Student: The target is the ECF RNA polymerase sigma factor SigW from Chloroflexota: MNRLEHSDTAELITRSCSGDPDAIESLVHTYTSTVYRLAVSMLDDVAEAEEATQDTLLLVIKRLPSYRGEASFSTWLYTITLNVCRDRLRKRRTRERLTQVLQVLFHVKAETHEQIEQQVMEREADAAVWQAIKTLPDKEREVVVLRYYHQLRQESIAQMLGVSDRTVRTRLSAAHAALRAALQGKGDWT

The starting minibinder is: MLTRRQRRVYIRIIKRRMGRLYGAIRELEKNPGNPSNRRAIARLKRRLRSLERRLRALYAEMR

This is the structural model for those sequences.
Amino acid sequence: MNRLEHSDTAELITRSCSGDPDAIESLVHTYTSTVYRLAVSMLDDVAEAEEATQDTLLLVIKRLPSYRGEASFSTWLYTITLNVCRDRLRKRRTRERLTQVLQVLFHVKAETHEQIEQQVMEREADAAVWQAIKTLPDKEREVVVLRYYHQLRQESIAQMLGVSDRTVRTRLSAAHAALRAALQGKGDWT
Amino acid sequence: MLTRRQRRVYIRIIKRRMGRLYGAIRELEKNPGNPSNRRAIARLKRRLRSLERRLRALYAEMR
């Protein structure tokens, strides 16, 4: 479960759904990095993720008046982003350099000088893990990315993907077994 | 199809993002011999051109 949204964010969402243009701009600004990080993790291509982010923001603006609060705003936003990314994956023609993807995925987590240094030193291990993740079937890779890099609860993943909690657990179990075999005791998954 | 109000909001968002990209490019240009900076500048310029195309499309839709 993600932490509860702050009351300022909830008020911002309410005003945005009512069409307040300043609220909409602030809400978009608040969530742009979240959308971008998700797009990078799904598309494995920073240039394509930038385009997907813009497409997503446009859809968010268009659909905000339809948001009814049946799911949390974050879940609603992730769902739109995932659908944009899935459409782009079906049309894919490009690749992304591994280094740029890792910098995006791990940059936001570095809070101190020591954390930055630790993250740089771990990049080779992270690269091996990321390469292994890319070899998974799409549906398994999808749940691993959401669970591992975005720390989403399985219930949220199930809701976002329109599948059962059991399906998410099964996909994660299969993915973990495949990753363990591919990494051959490197310890990243033990 | 965006409403007129929604279109104006998105135009403001794009312009704000373009302004931040221009600022980031100017900062990186202070040390232009650094190969990492040159690669970053190229990446930022591609993003800027993409936003410019989107902005032009939005203006073309105004009535």

Where do they meet?

Tutor: Two binder helices lie across a helical face of the target. That face offers acidic Asp22, Glu25, Glu50, Glu51 and Asp55, polar His29 and Gln54, and nonpolar residues including Val46, Ala47, Leu58 and Ile61. All structures and binding effects here are computed, not measured.

Student: Take isoleucine 13 to valine with glutamate 52 to lysine. Binder Ile13 rests against target Glu25 and Val28, while Glu52 has no steady contact. Is that favourable or unfavourable?

Tutor: Neither; it looks neutral in the prediction, so the starting design remains the current lead. The pose shifts, but valine reaches the same partners and lysine finds no lasting one, which probably explains the tie.

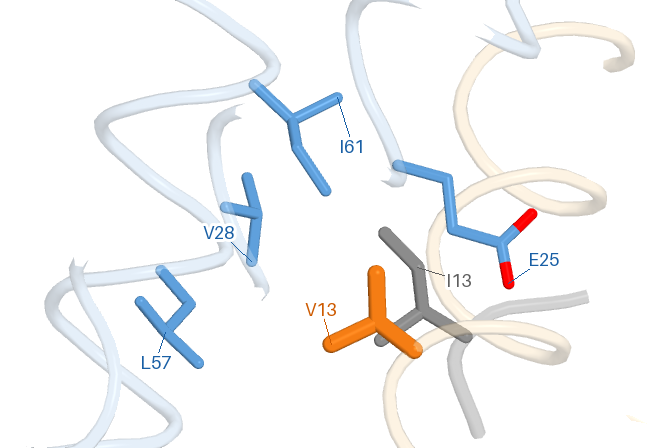
Isoleucine 13 to valine near target Glu25, Val28, Leu57 and Ile61, with the old side chain gray, the new one orange and target residues blue. Throughout, dashed lines are the polar contacts of just the one model drawn; the text goes by what most predictions agree on, which may be fewer bonds.

Student: Arginine 47 to lysine with arginine 54 to glutamine? These arginines form salt bridges, the first to target Glu50, the second to Glu51 and Asp55. Is the mutant a stronger or weaker candidate?

Tutor: Far weaker, it seems: the prediction cannot place it reliably. Glutamine has no charge and lysine offers fewer hydrogen bonds, so the grip on this acidic patch may fail.

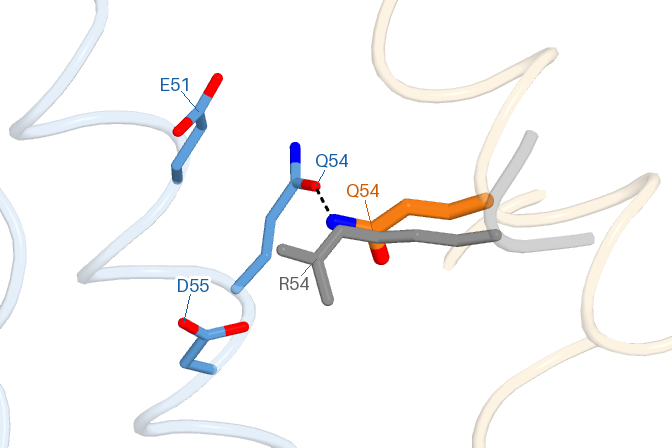
Arginine 54 to glutamine beside target Glu51, Gln54 and Asp55.

Student: Binder Arg12 bridges target Asp22 and Glu25 and bonds to Pro21's backbone; Arg16 also bridges Glu25. Is binding better with arginine 12 to lysine and arginine 16 to asparagine?

Tutor: No, predicted to be worse. Lysine keeps only Glu25, and asparagine offers it just a hydrogen bond. Arginine's broad, charged tip probably serves the neighbouring acids better.

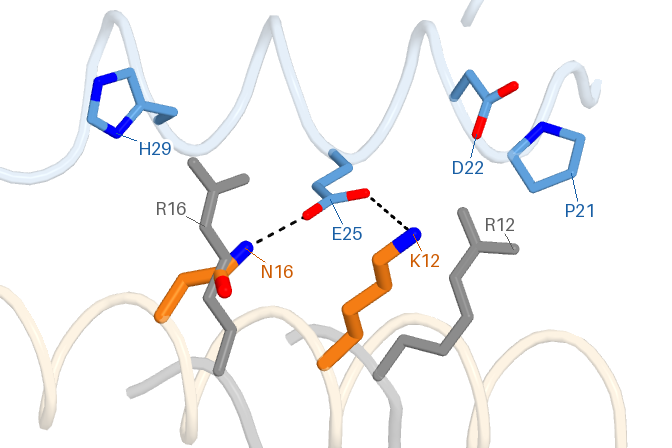
Arginine 12 to lysine and arginine 16 to asparagine near target Pro21, Asp22, Glu25 and His29.

Student: Is glutamine 6 to histidine with arginine 43 to glutamate favourable? Binder Gln6 touches target Ile61 and hydrogen-bonds to its backbone; Arg43 only grazes target Gln100.

Tutor: Strongly unfavourable, by prediction. The pose shifts, histidine touches target Ile61 and Lys62 without that bond, and glutamate meets target Val46. The lost bond or added acid could be responsible.

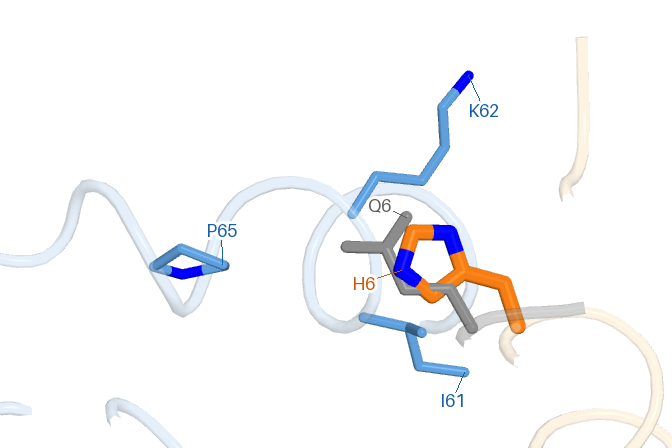
Glutamine 6 to histidine beside target Ile61, Lys62 and Pro65.

Student: Binder Ile14 brushes target Gln54, and Leu51 packs against it. Would isoleucine 14 to methionine with leucine 51 to arginine be stronger or weaker?

Tutor: Much weaker, the model suggests. Methionine stays peripheral, while arginine trades that packing for a salt bridge to target Glu50. Perhaps a nonpolar fit matters more here than another charge pair.

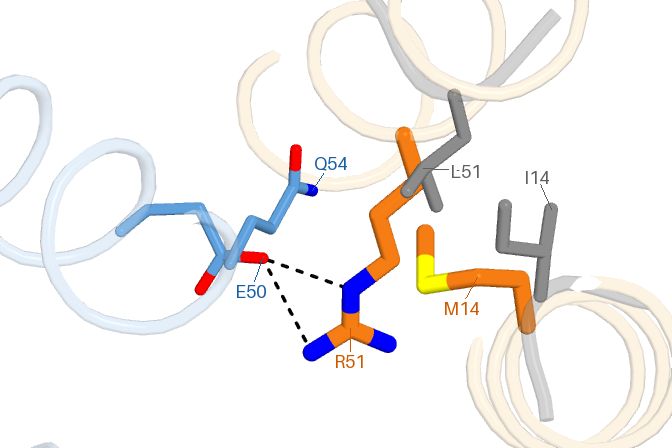
Leucine 51 to arginine and isoleucine 14 to methionine near target Glu50 and Gln54.

Student: Does it bind better with alanine 42 to arginine and serine 50 to valine? Binder Ala42 has no stable partner, and Ser50 hydrogen-bonds to target Glu51.

Tutor: Yes, predicted to be better, and this becomes the current lead. The pose shifts and valine nestles against target Ala47, Glu50 and Glu51, whose side chains all offer some carbon surface. That packing may outweigh the hydrogen bond, though Arg42 could contribute charge even without steady contact.

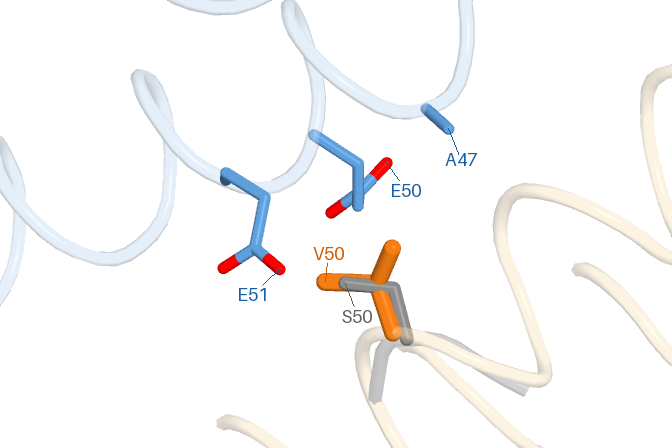
Serine 50 to valine near target Ala47, Glu50 and Glu51, with the old binder laid onto the new pose.

Student: Favourable or unfavourable: glutamine 6 to glycine with arginine 12 to alanine? The old residues hold target Ile61 and the Pro21, Asp22 and Glu25 cluster, respectively.

Tutor: Predicted unfavourable. The binder adopts a different pose, with alanine against target Val129 and Trp130. Removing both side chains probably leaves the first helix poorly anchored.

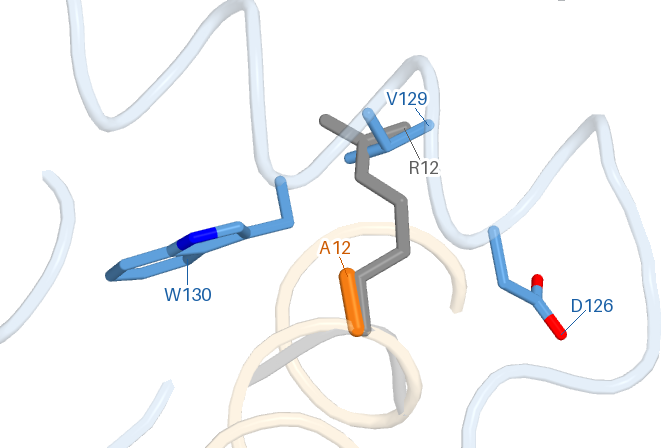
Arginine 12 to alanine near target Asp126, Val129 and Trp130, with the old binder laid onto the new pose.

Student: Binder Arg43 now touches target Val46 and Gln119 and bridges Glu117; Val50 covers target Ala47, Glu50 and Glu51. Is arginine 43 to glutamate with valine 50 to serine stronger or weaker?

Tutor: Weaker, it seems. Glutamate keeps only Val46, and serine only Glu51, regaining its hydrogen bond. Either the lost bridge or the reduced packing could explain it.

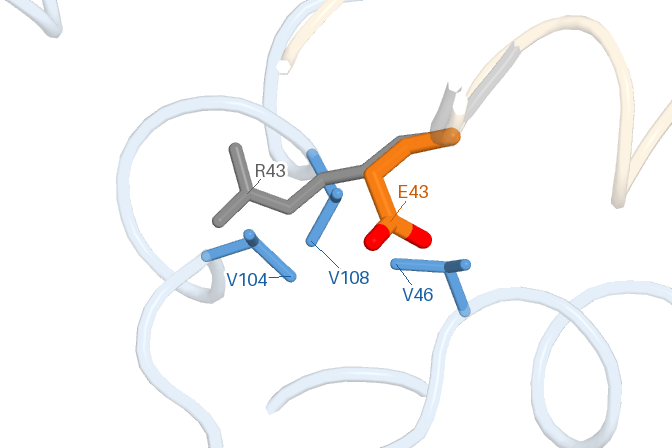
Arginine 43 to glutamate near target Val46, Val104 and Val108, with the old binder laid onto the new pose.

Student: Is binding better with arginine 20 to aspartate and arginine 46 to isoleucine? Binder Arg20 hydrogen-bonds to target His29; Arg46 bridges target Asp45 and lies over Val46 and Ala47.

Tutor: Yes, the model favours it, making it the current lead. Aspartate hardly reaches His29, and isoleucine keeps the nonpolar contacts without the bridge. A branched hydrocarbon plausibly suits that patch better, but neither mutation appears alone.

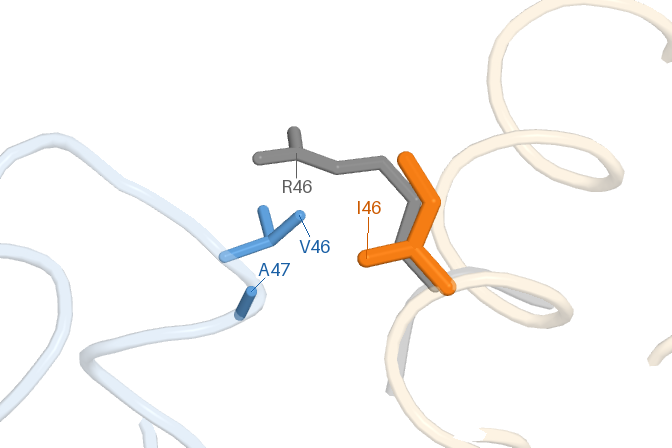
Arginine 46 to isoleucine beside target Val46 and Ala47, with the old binder laid onto the new pose.

Student: Binder Tyr10 hydrogen-bonds to target Gln54 and leans on Leu58 and Ile61; Arg16 engages target Glu25 and His29. Is tyrosine 10 to leucine with arginine 16 to glutamate favourable?

Tutor: Unfavourable, as computed. Leucine preserves the packing but cannot bond to Gln54. Glutamate keeps His29 yet sits near the like-charged Glu25. Both changes probably cost something.

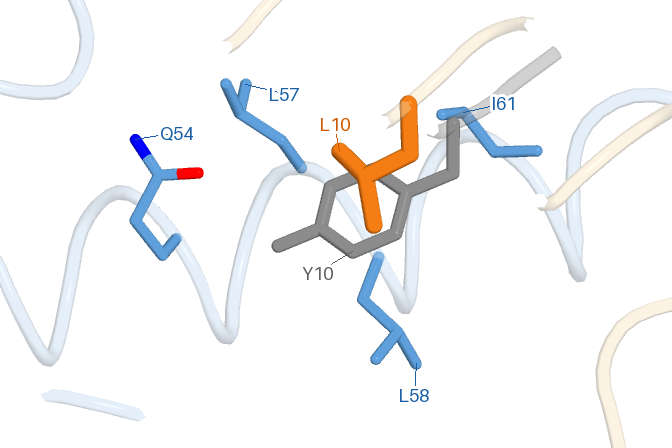
Tyrosine 10 to leucine among target Gln54, Leu57, Leu58 and Ile61.

Student: Stronger or weaker with glutamine 6 to valine and leucine 51 to asparagine? Binder Gln6 rests on target Ile61, and Leu51 on target Glu50 and Gln54.

Tutor: Far weaker in the model. Valine still touches Ile61, and asparagine hydrogen-bonds to both of leucine's partners, but binder Tyr10 loses its bond to Gln54 and Arg16 its bridge to Glu25. As with arginine at 51, a polar replacement may disturb the fit.

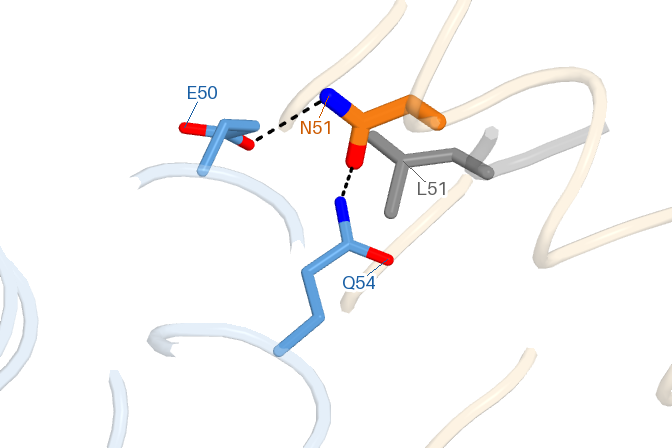
Leucine 51 to asparagine beside target Glu50 and Gln54.

Student: Does arginine 43 to glutamate with valine 50 to serine improve this lead? Here binder Arg43 touches just target Val46, while Val50 keeps its earlier partners.

Tutor: No, predicted worse again. Glutamate retains Val46; serine touches target Glu50 and bonds to Glu51 but loses Ala47. With no Arg43 bridge to lose, poorer packing or added negative charge seems likelier.

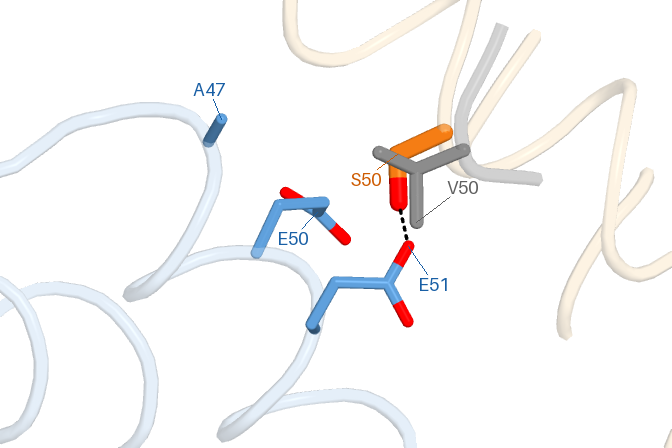
Valine 50 to serine near target Ala47, Glu50 and Glu51.

Student: Is glutamine 6 to methionine with tyrosine 10 to aspartate favourable? Both old residues contact target Ile61, and tyrosine also holds Gln54 and Leu58.

Tutor: Predicted to be very unfavourable, with no trustworthy pose. Replacing an aromatic ring with a small acid against nonpolar residues is the likelier cause, though methionine may contribute.

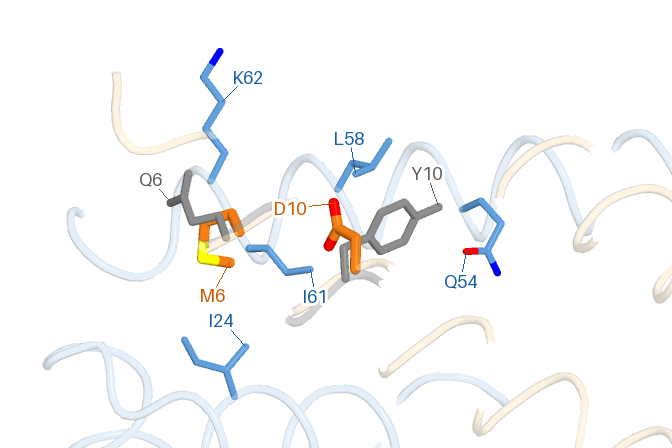
Tyrosine 10 to aspartate and glutamine 6 to methionine near target Ile24, Gln54, Leu58, Ile61 and Lys62, with the mutant laid onto the earlier design's pose.

Student: Binder Arg16 holds target Glu25 and His29; Arg47 lies along target Tyr36 and Val46 and bridges Glu50. Is arginine 16 to lysine with arginine 47 to leucine stronger or weaker?

Tutor: Weaker, it appears. Lysine merely touches His29, and leucine keeps the packing without the bridge. Binder Arg42 gains a bridge to target Glu117, but that apparently cannot replace the lost pair.

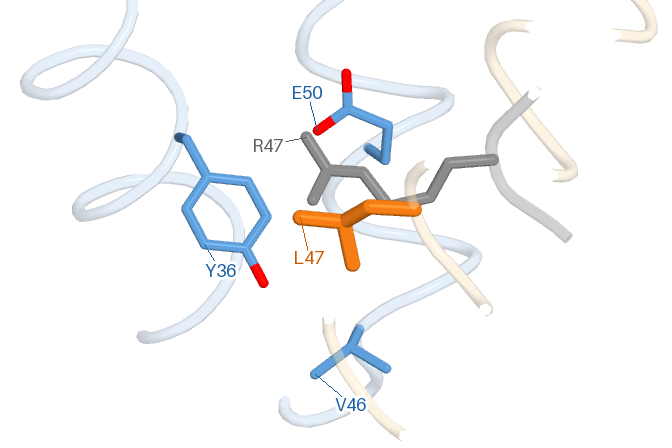
Arginine 47 to leucine beside target Tyr36, Val46 and Glu50.

Student: Is binding better with arginine 47 to tyrosine and valine 50 to glutamate? That arginine contacts target Tyr36, Val46 and Glu50, and the valine target Ala47, Glu50 and Glu51.

Tutor: No, predicted to be much worse. Tyrosine hydrogen-bonds to Tyr36 but cannot form the Glu50 salt bridge, while glutamate crowds the like-charged Glu51. Binder Ile46 and Leu51 also lose packing, perhaps through that repulsion.

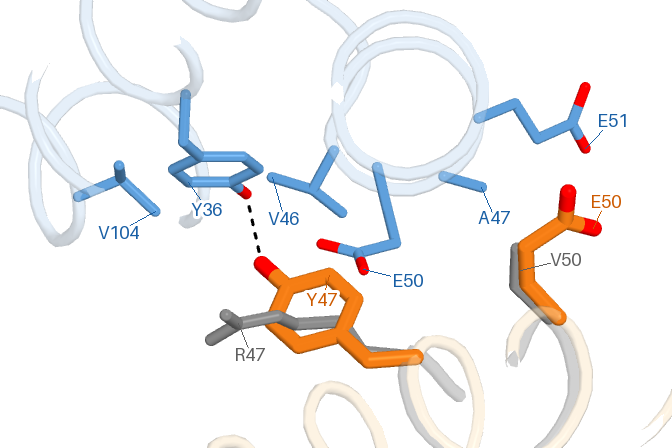
Arginine 47 to tyrosine and valine 50 to glutamate near target Tyr36, Val46, Ala47, Glu50, Glu51 and Val104.

Student: Which design is best overall?

Tutor: The current lead, carrying arginine 20 to aspartate, alanine 42 to arginine, arginine 46 to isoleucine and serine 50 to valine. It is predicted to bind far better than the start, with a confidently modelled interface: MLTRRQRRVYIRIIKRRMGDLYGAIRELEKNPGNPSNRRAIRRLKIRLRVLERRLRALYAEMR

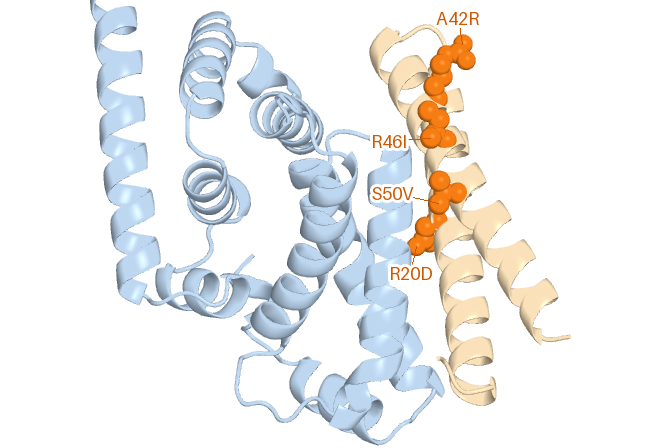
The whole final complex, with the target pale blue, the binder pale orange and side chains that differ from the start as orange spheres.

Student: So what does this target want?

Tutor: With the caution that mutations came in pairs, the predictions favour binder arginines at 12 and 16 facing target Asp22, Glu25 and His29, and at 47 and 54 facing target Glu50, Glu51 and Asp55. They favour binder Gln6 and Tyr10 by target Ile61, with tyrosine also bonding to Gln54. Nonpolar side chains suit binder positions 46, 50 and 51, along target Val46, Ala47, Glu50 and Gln54, while 13 tolerates isoleucine or valine.

They argue against shortening those arginines, putting acids at binder positions 10, 16, 43 or 50, and trading nonpolar packing for extra polar bonds, even on so acidic a face.